# Side-chain recognition between a minibinder and a methyltransferase

The target is a class I SAM-dependent methyltransferase from Gammaproteobacteria.

Target sequence: MESWESFYMLELAKTASKNGGRILEVGFGLGIASRHIQSFGISEHVIIEANVDVFKTLIEFSKTAEYKVIPILGKWESVIDLLADEYFDGVLYDTYPLNEEQMHSHQFAFIHKAKRIMKSGGRLTYCNLTSWGNLRKEYTSVELFKLTQAPKIEKAGFRNYSFHIVEVNPPETCPYYNFNDVIVPCVRKD

Starting binder: MKKEKIDLSNLSVEEKIKIIEEMMGGNVEIIKYISKFSEEELDEILQDLLNVFKSKEVIEELQ

Structure prediction before any mutation:
Amino acid sequence: MESWESFYMLELAKTASKNGGRILEVGFGLGIASRHIQSFGISEHVIIEANVDVFKTLIEFSKTAEYKVIPILGKWESVIDLLADEYFDGVLYDTYPLNEEQMHSHQFAFIHKAKRIMKSGGRLTYCNLTSWGNLRKEYTSVELFKLTQAPKIEKAGFRNYSFHIVEVNPPETCPYYNFNDVIVPCVRKD
Amino acid sequence: MKKEKIDLSNLSVEEKIKIIEEMMGGNVEIIKYISKFSEEELDEILQDLLNVFKSKEVIEELQ
């Protein structure tokens, strides 16, 4: 993980964890965002991971984490309908689509389903590096959020959303992101 | 809201593993992984999952 990616993951984790409480993270990966979430005053950290090999590393992480980690093995699509209503104070979505057709839509399918499991006042954010990097070729950061994301957030039933822009310095050799800024979205359940 | 306490004393190790699998959407890969856990570890996992999930239906099936 590059230092600029870790800084961006910190901003996402801060956004999701700002109010503390119960945090849902979809996608463990290398655990960078997860360690950042653990640096905030939270009460519970539920992590959904679909990859069995990555899940083994998530189990190891959970044994040493400061705040309780509840690892769940599975695809979020299969798990989310089974989760309790109005349980989470914060949500961070950072995973890949099932296919190319869903490259820029899978986050909004998740956001639509996430409304039920979020508490009133809950905060949700999602990563804009992986599937969104291609759209940054056609859109500025502001255009990306306002034209391509906000309408879908509203269609998912949220009326309270915002974003801010963070500066990043990816190396010129970075194969997936060549821009010097990236958005940090925040979707709130009224 | 305080977390619910669930009495696990009537469940065998095999039953605990099955419930965890069901709560993870019928993901059979979890059986391979959790079969290596001690009963104490399974109890912790199960208590946590019963609070995170819509656990009332699962609890009713167990009792």

Every structure described here, and every gain, loss or unchanged result, is a computational estimate rather than a measurement.

## 1. I45→Y

Binder residue I45, in helix 3, has no lasting contact with the target. The binder is modified through I45→Y, and its predicted affinity rises sharply. The tyrosine rests against target P71 and hydrogen-bonds to its backbone, so it probably bridges a gap that isoleucine cannot. This mutant becomes the incumbent, the design on which further swaps are made.

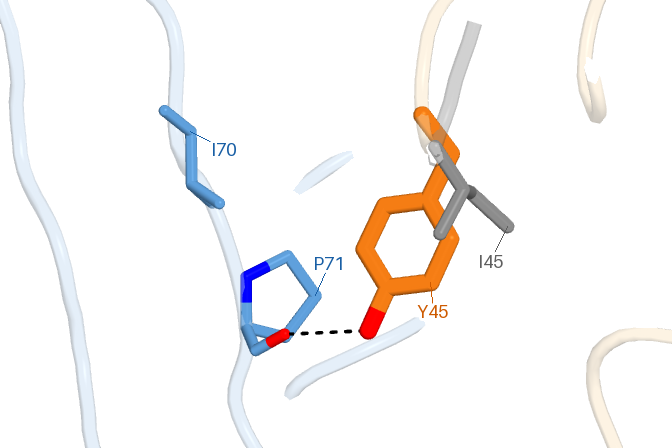
I45→Y beside target I70 and P71, with the old side chain gray, the new one orange and target residues blue. The close-ups each come from a single predicted structure, whose polar contacts are dashed; some don't hold up in repeat predictions, and the text doesn't count them.

## 2. V52→A

Binder V52, in helix 3, touches target V46, I70 and Y87 and shares a backbone hydrogen bond with target A84. Carrying V52→A, the modelled complex appears more stable than the incumbent.

Alanine keeps only the A84 and Y87 contacts. Elsewhere, binder N27 hydrogen-bonds to the backbone of target L73 and binder Y33 settles against that leucine, while binder K3, M24 and E29 lose contacts. The smaller side chain may let the binder seat itself differently. The swap is kept.

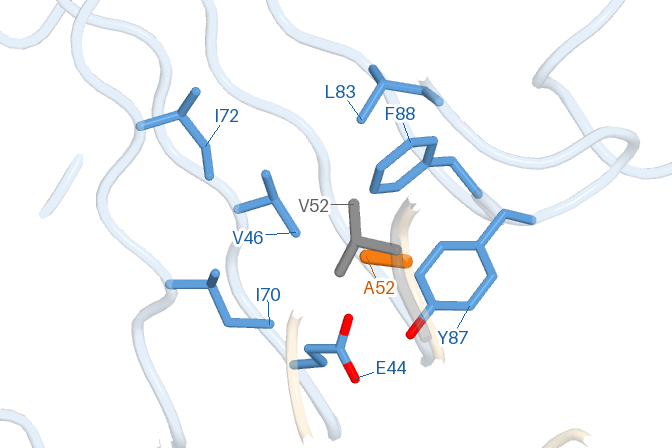
V52→A among target V46, I70 and Y87.

## 3. N27→F, D48→Y and N51→F

Binder loop residue N27 bonds to the backbone of target L73. In helix 3, D48 lies against target I70 and forms a salt bridge with target K68, while N51 touches target Y87. The model suggests that N27→F, D48→Y and N51→F together leave affinity far lower than before. The binder cannot be placed reliably, so its new contacts are unknown. Trading polar interactions for bulky rings is a plausible cause, but no single swap can be blamed. The incumbent stays.

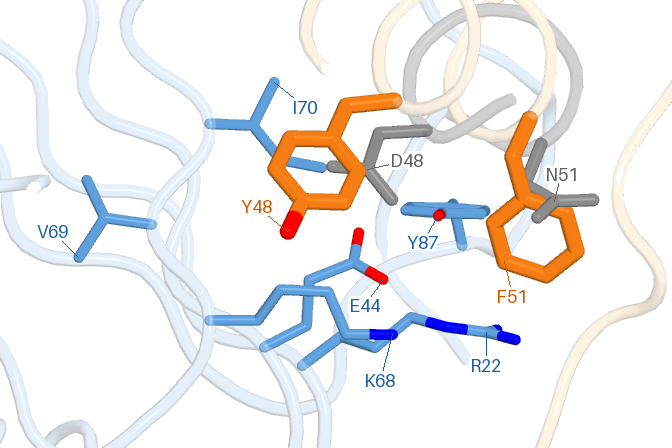
D48→Y and N51→F near target K68, I70 and Y87.

## 4. K54→V

Binder K54, in the loop after helix 3, hydrogen-bonds to the backbone of target D81. It also touches target L82, pairs with its backbone, and lies near the like charge of target R116. With K54→V, predicted affinity falls steeply. Valine keeps the L82 interactions but loses the D81 bond, and the contact shifts seen with V52→A reverse. Lysine's long polar reach seems to outweigh any repulsion, and it is retained.

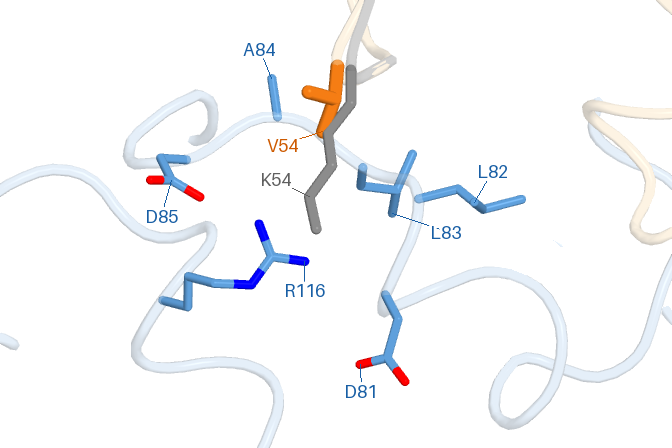
K54→V near target D81, L82 and R116.

## 5. N51→T

Binder N51 leans on target Y87 from helix 3. Carrying N51→T, the modelled complex appears about as stable as the incumbent. Threonine forms a hydrogen bond to Y87, which perhaps only replaces bonds to water. The swap is not adopted.

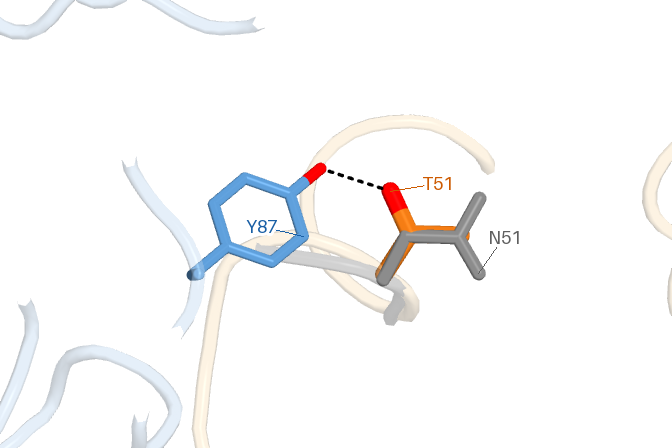
N51→T beside target Y87.

## 6. K54→R

Binder K54 links its loop to target D81 and L82. The model suggests that K54→R, which preserves the charge, leaves affinity lower than before. Arginine keeps the hydrogen bonds but now lies directly against target R116. Crowding the positive groups together may explain the loss. Lysine remains.

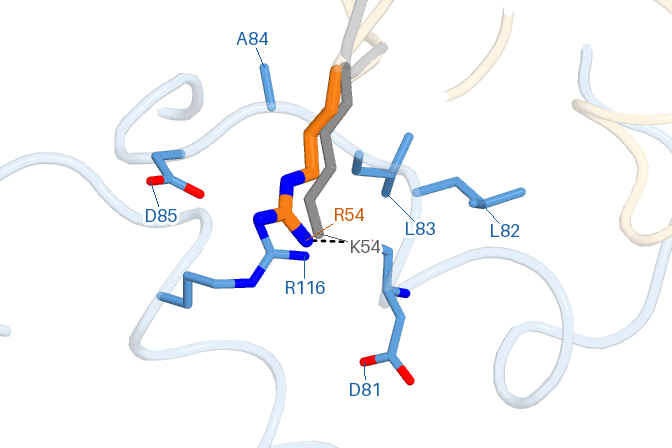
K54→R near target D81, L82 and R116.

## 7. E29→N

Binder E29, in helix 2, only grazes target V52 and L73. The binder is altered through E29→N, and its predicted affinity holds steady. Asparagine merely brushes L73, which suggests a peripheral position where charge matters little. The incumbent is unchanged.

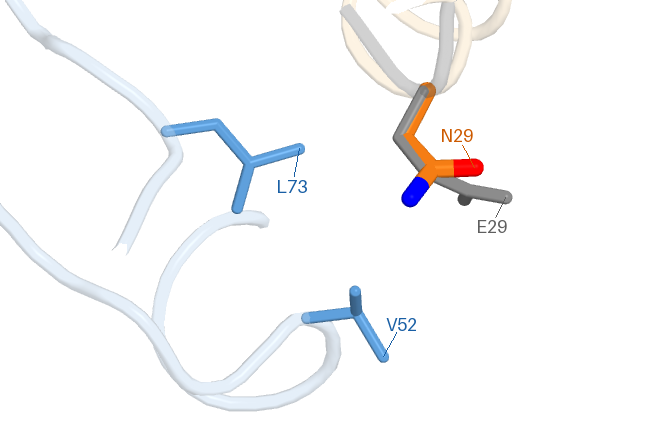
E29→N near target V52 and L73.

## 8. M24→V, F37→V and E44→Q

Binder M24, in helix 1, touches target I72, and binder loop residue F37 touches target I59. Binder E44, in helix 3, forms a salt bridge with target K68. Carrying M24→V, F37→V and E44→Q, the modelled complex appears much less stable than the incumbent.

Neither valine stays in contact, and glutamine scarcely reaches K68. Among other shifts, binder N27 and Y33 let go of target L73. Shorter hydrophobic side chains and the lost charge pair could each contribute. All three swaps are discarded.

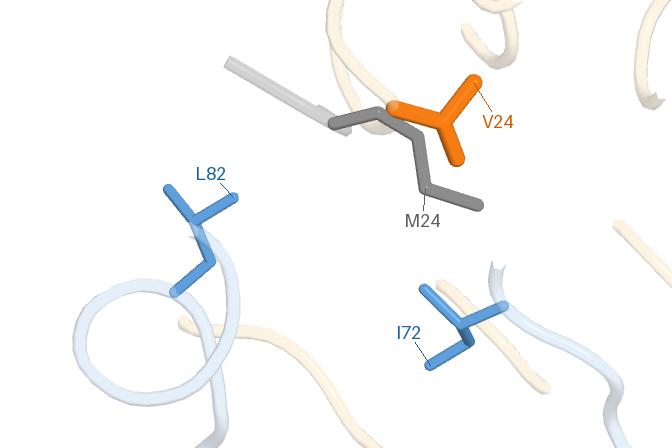
M24→V near target I72 and L82.

## 9. M23→L, M24→Y and Y33→F

In binder helix 1, M23 grazes target L82 and M24 touches target I72. Binder Y33, in helix 2, meets target F55, K56 and L73 and hydrogen-bonds to the backbone of target V52. The model suggests that M23→L, M24→Y and Y33→F leave affinity higher than before.

Binder L23 remains marginal. Y24 keeps the I72 contact and bonds to the backbone of target L73, as binder N27 ceases to do. F33 gives up its hydrogen bond but nestles among target V52, F55, K56, I59 and L73. Either ring may suit this largely nonpolar surface better, though their effects are not separated. The mutant becomes the incumbent.

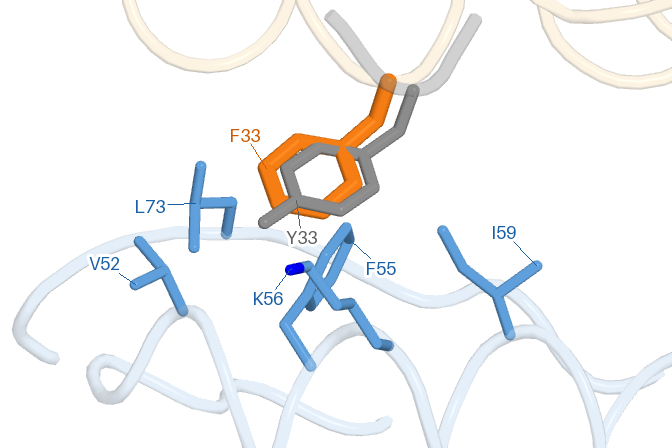
Y33→F among target V52, F55, K56, I59 and L73.

## 10. I30→M, F33→Q and F53→I

In binder helix 2, I30 touches target F55 and F33 covers the surrounding patch. Binder loop residue F53 meets target I72, L82 and L83. With I30→M, F33→Q and F53→I, predicted affinity drops sharply. Methionine adds contact with target L73, but glutamine keeps only target F55 and K56, and isoleucine only L82. Reduced hydrophobic coverage is the likely cost, though it cannot be assigned to one swap. The incumbent stands.

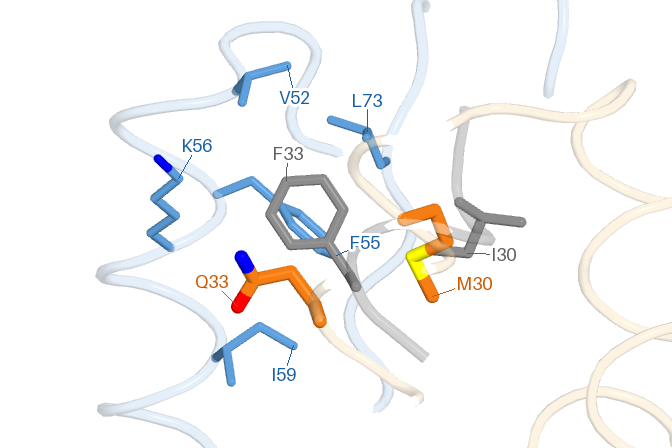
F33→Q and I30→M near target F55, K56 and L73.

## 11. Q47→I

Binder Q47, in helix 3, makes no persistent target contact. Carrying Q47→I, the modelled complex appears roughly as stable as the incumbent. Isoleucine finds no partner either, so its hydrophobic surface presumably goes unused. The swap is dropped.

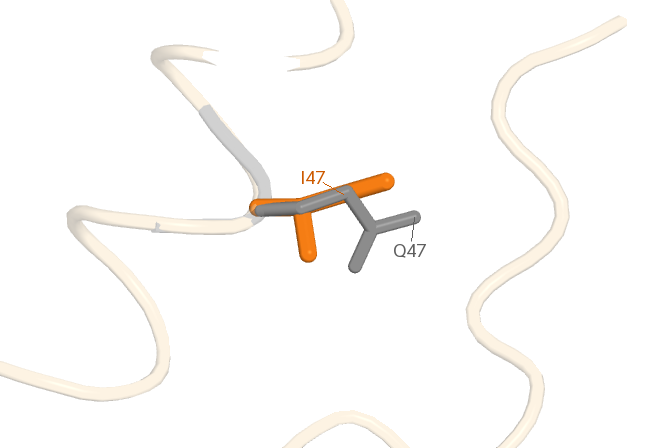
Q47→I, with no target residue close enough to draw.

## 12. Y45→L

Binder Y45 rests on target P71 and bonds to its backbone. The model suggests that Y45→L lowers affinity. Leucine cannot form that bond and hardly reaches the proline. Taken with the original isoleucine, this implies that hydrophobicity alone is a poor substitute for tyrosine's length and hydroxyl. Tyrosine stays.

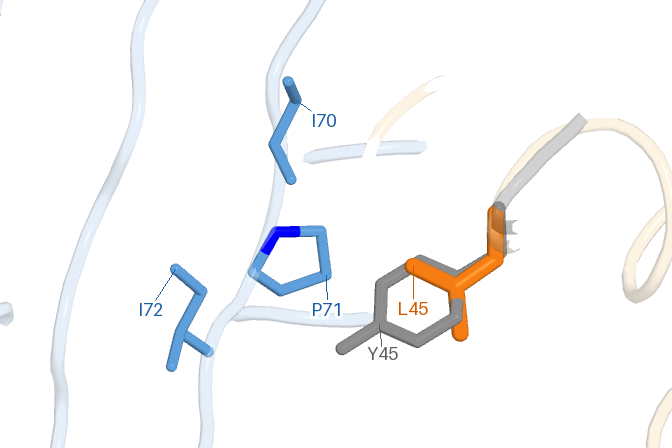
Y45→L beside target I70, P71 and I72.

## 13. N51→Q

In the present incumbent, binder N51 only skims target A84 and Y87. The binder is modified through N51→Q, and its predicted affinity is essentially unchanged. The longer amide lies against Y87, but as with threonine, closer engagement of this ring seems to add little. The swap is not carried forward.

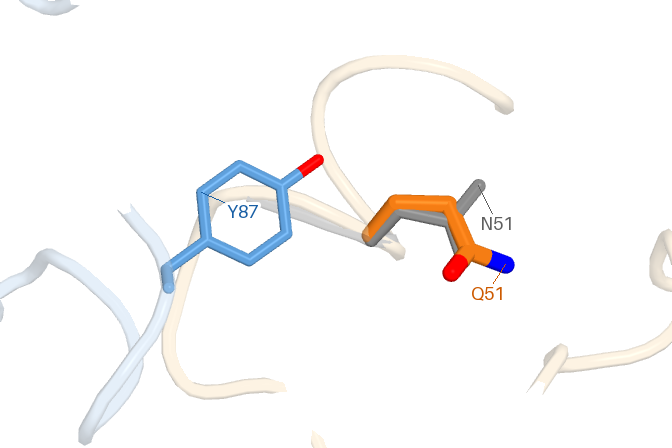
N51→Q beside target Y87.

## 14. E29→G, F33→Y and E41→Y

Binder E29 brushes target L73, binder F33 covers the patch around target F55, and binder E41, in helix 3, grazes target K63. Carrying E29→G, F33→Y and E41→Y, the modelled complex appears about as stable as the incumbent, which is retained.

Binder G29 and Y41 make only glancing contacts. Y33 holds the patch except for target V52, and binder E44 loses its salt bridge to target K68. Unless the swaps offset one another, position 33 accepts either ring and that bridge is dispensable.

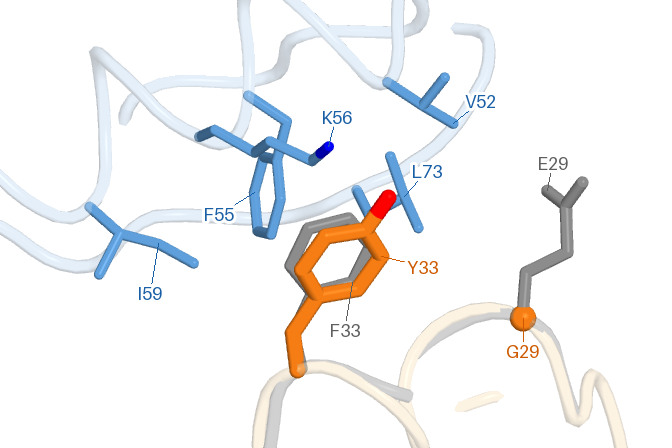
F33→Y and E29→G near target V52, F55 and L73.

## 15. L23→I, E41→Q and A52→S

Binder L23 and E41 lightly touch target L82 and K63, respectively. Binder A52 meets target Y87 and pairs with the backbone of target A84. The model suggests that L23→I, E41→Q and A52→S leave affinity far lower than before. No dependable binding arrangement emerges, so contacts cannot explain the result. Serine may be too polar for alanine's niche, or branched isoleucine may disturb helix 1. None of the swaps is kept.

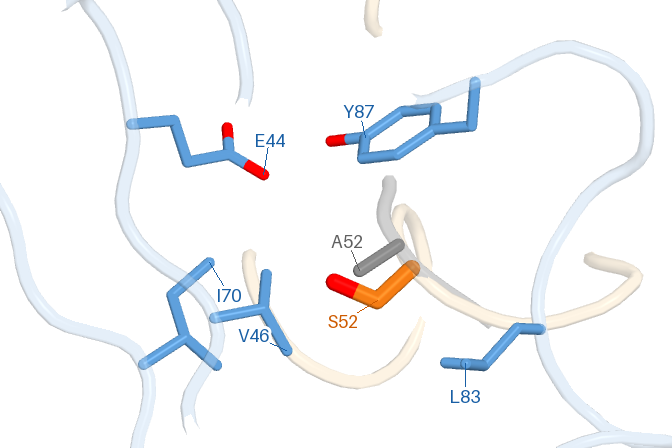
A52→S among target V46, I70 and Y87.

## 16. F53→L

Binder F53 lies against target I72, L82 and L83. With F53→L, predicted affinity holds roughly steady. Leucine loses I72 but keeps L82 and L83, suggesting that a nonpolar side chain reaching these leucines can serve without a ring. The incumbent keeps phenylalanine.

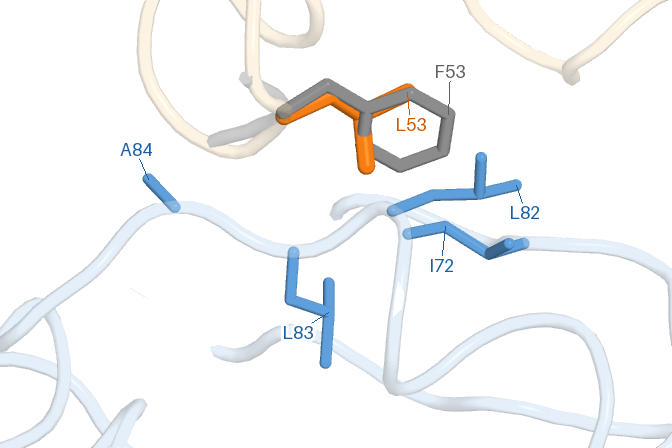
F53→L among target I72, L82 and L83.

## 17. Y24→W, F33→A and K54→R

Binder Y24 engages target I72 and the L73 backbone, binder F33 covers the target's F55 patch, and binder K54 bonds to target D81 and L82. Carrying Y24→W, F33→A and K54→R, the modelled complex appears far less stable than the incumbent.

Tryptophan preserves tyrosine's contacts, but alanine retains only F55. Arginine trades the D81 bond for a salt bridge with target D85 and again meets target R116. K54→R is already unfavorable alone, and removing the ring at position 33 probably deepens the loss. The mutant is set aside.

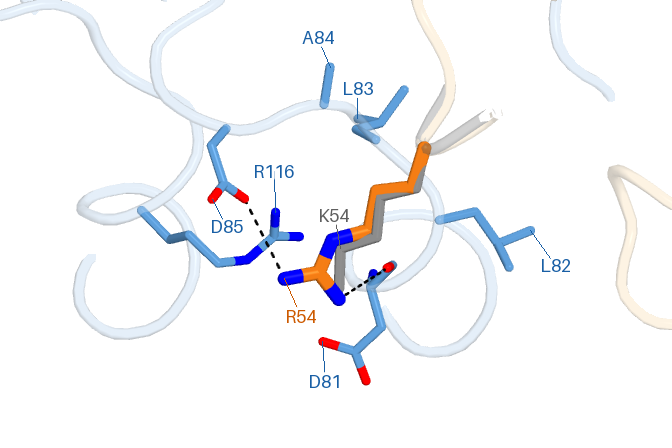
K54→R near target D81, D85 and R116.

## What the predictions favor

The best design is mutant 9, which carries M23→L, M24→Y, Y33→F, I45→Y and V52→A. Its interface is confidently modelled, and its predicted binding is far better than that of the starting binder.

Final binder: MKKEKIDLSNLSVEEKIKIIEELYGGNVEIIKFISKFSEEELDEYLQDLLNAFKSKEVIEELQ

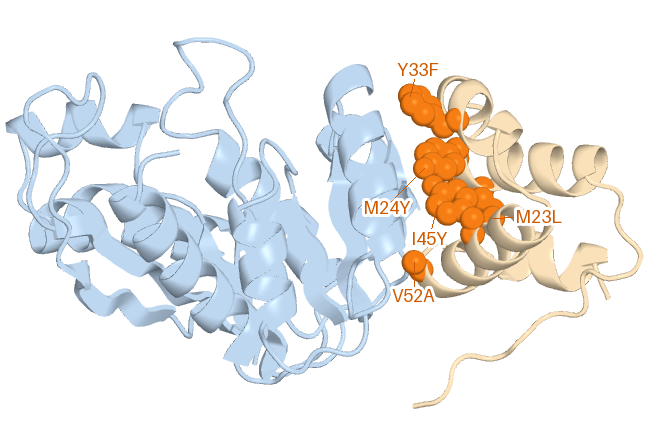
The final complex, with the target pale blue, the binder pale orange and side chains that differ from the start as orange spheres.

The predictions favor a binder that covers the target's nonpolar surface and hydrogen-bonds to the backbone alongside it. Single swaps give the clearest preferences: tyrosine at binder position 45 to reach target P71, alanine over valine at 52 beside target Y87, and lysine at 54 for the backbone of target D81. Position 53 takes phenylalanine or leucine against target L82 and L83.

Combined swaps point, less firmly, to an aromatic ring at binder position 33 over target F55 and tyrosine at 24 against target I72 and L73. Binder I30 adds contact with F55, and the acidic binder residues E44 and D48 pair with target K68, though none of these is tested alone.

The swaps to avoid are aliphatic replacements at binder position 45 and valine or arginine at 54. Shrinking the side chains at 24, 33 or 37 also warrants caution, as do aromatic rings placed together at 27, 48 and 51 and serine at 52, although these fare badly only in combinations. The single swaps tried at 29, 47 and 51 offer no predicted gain.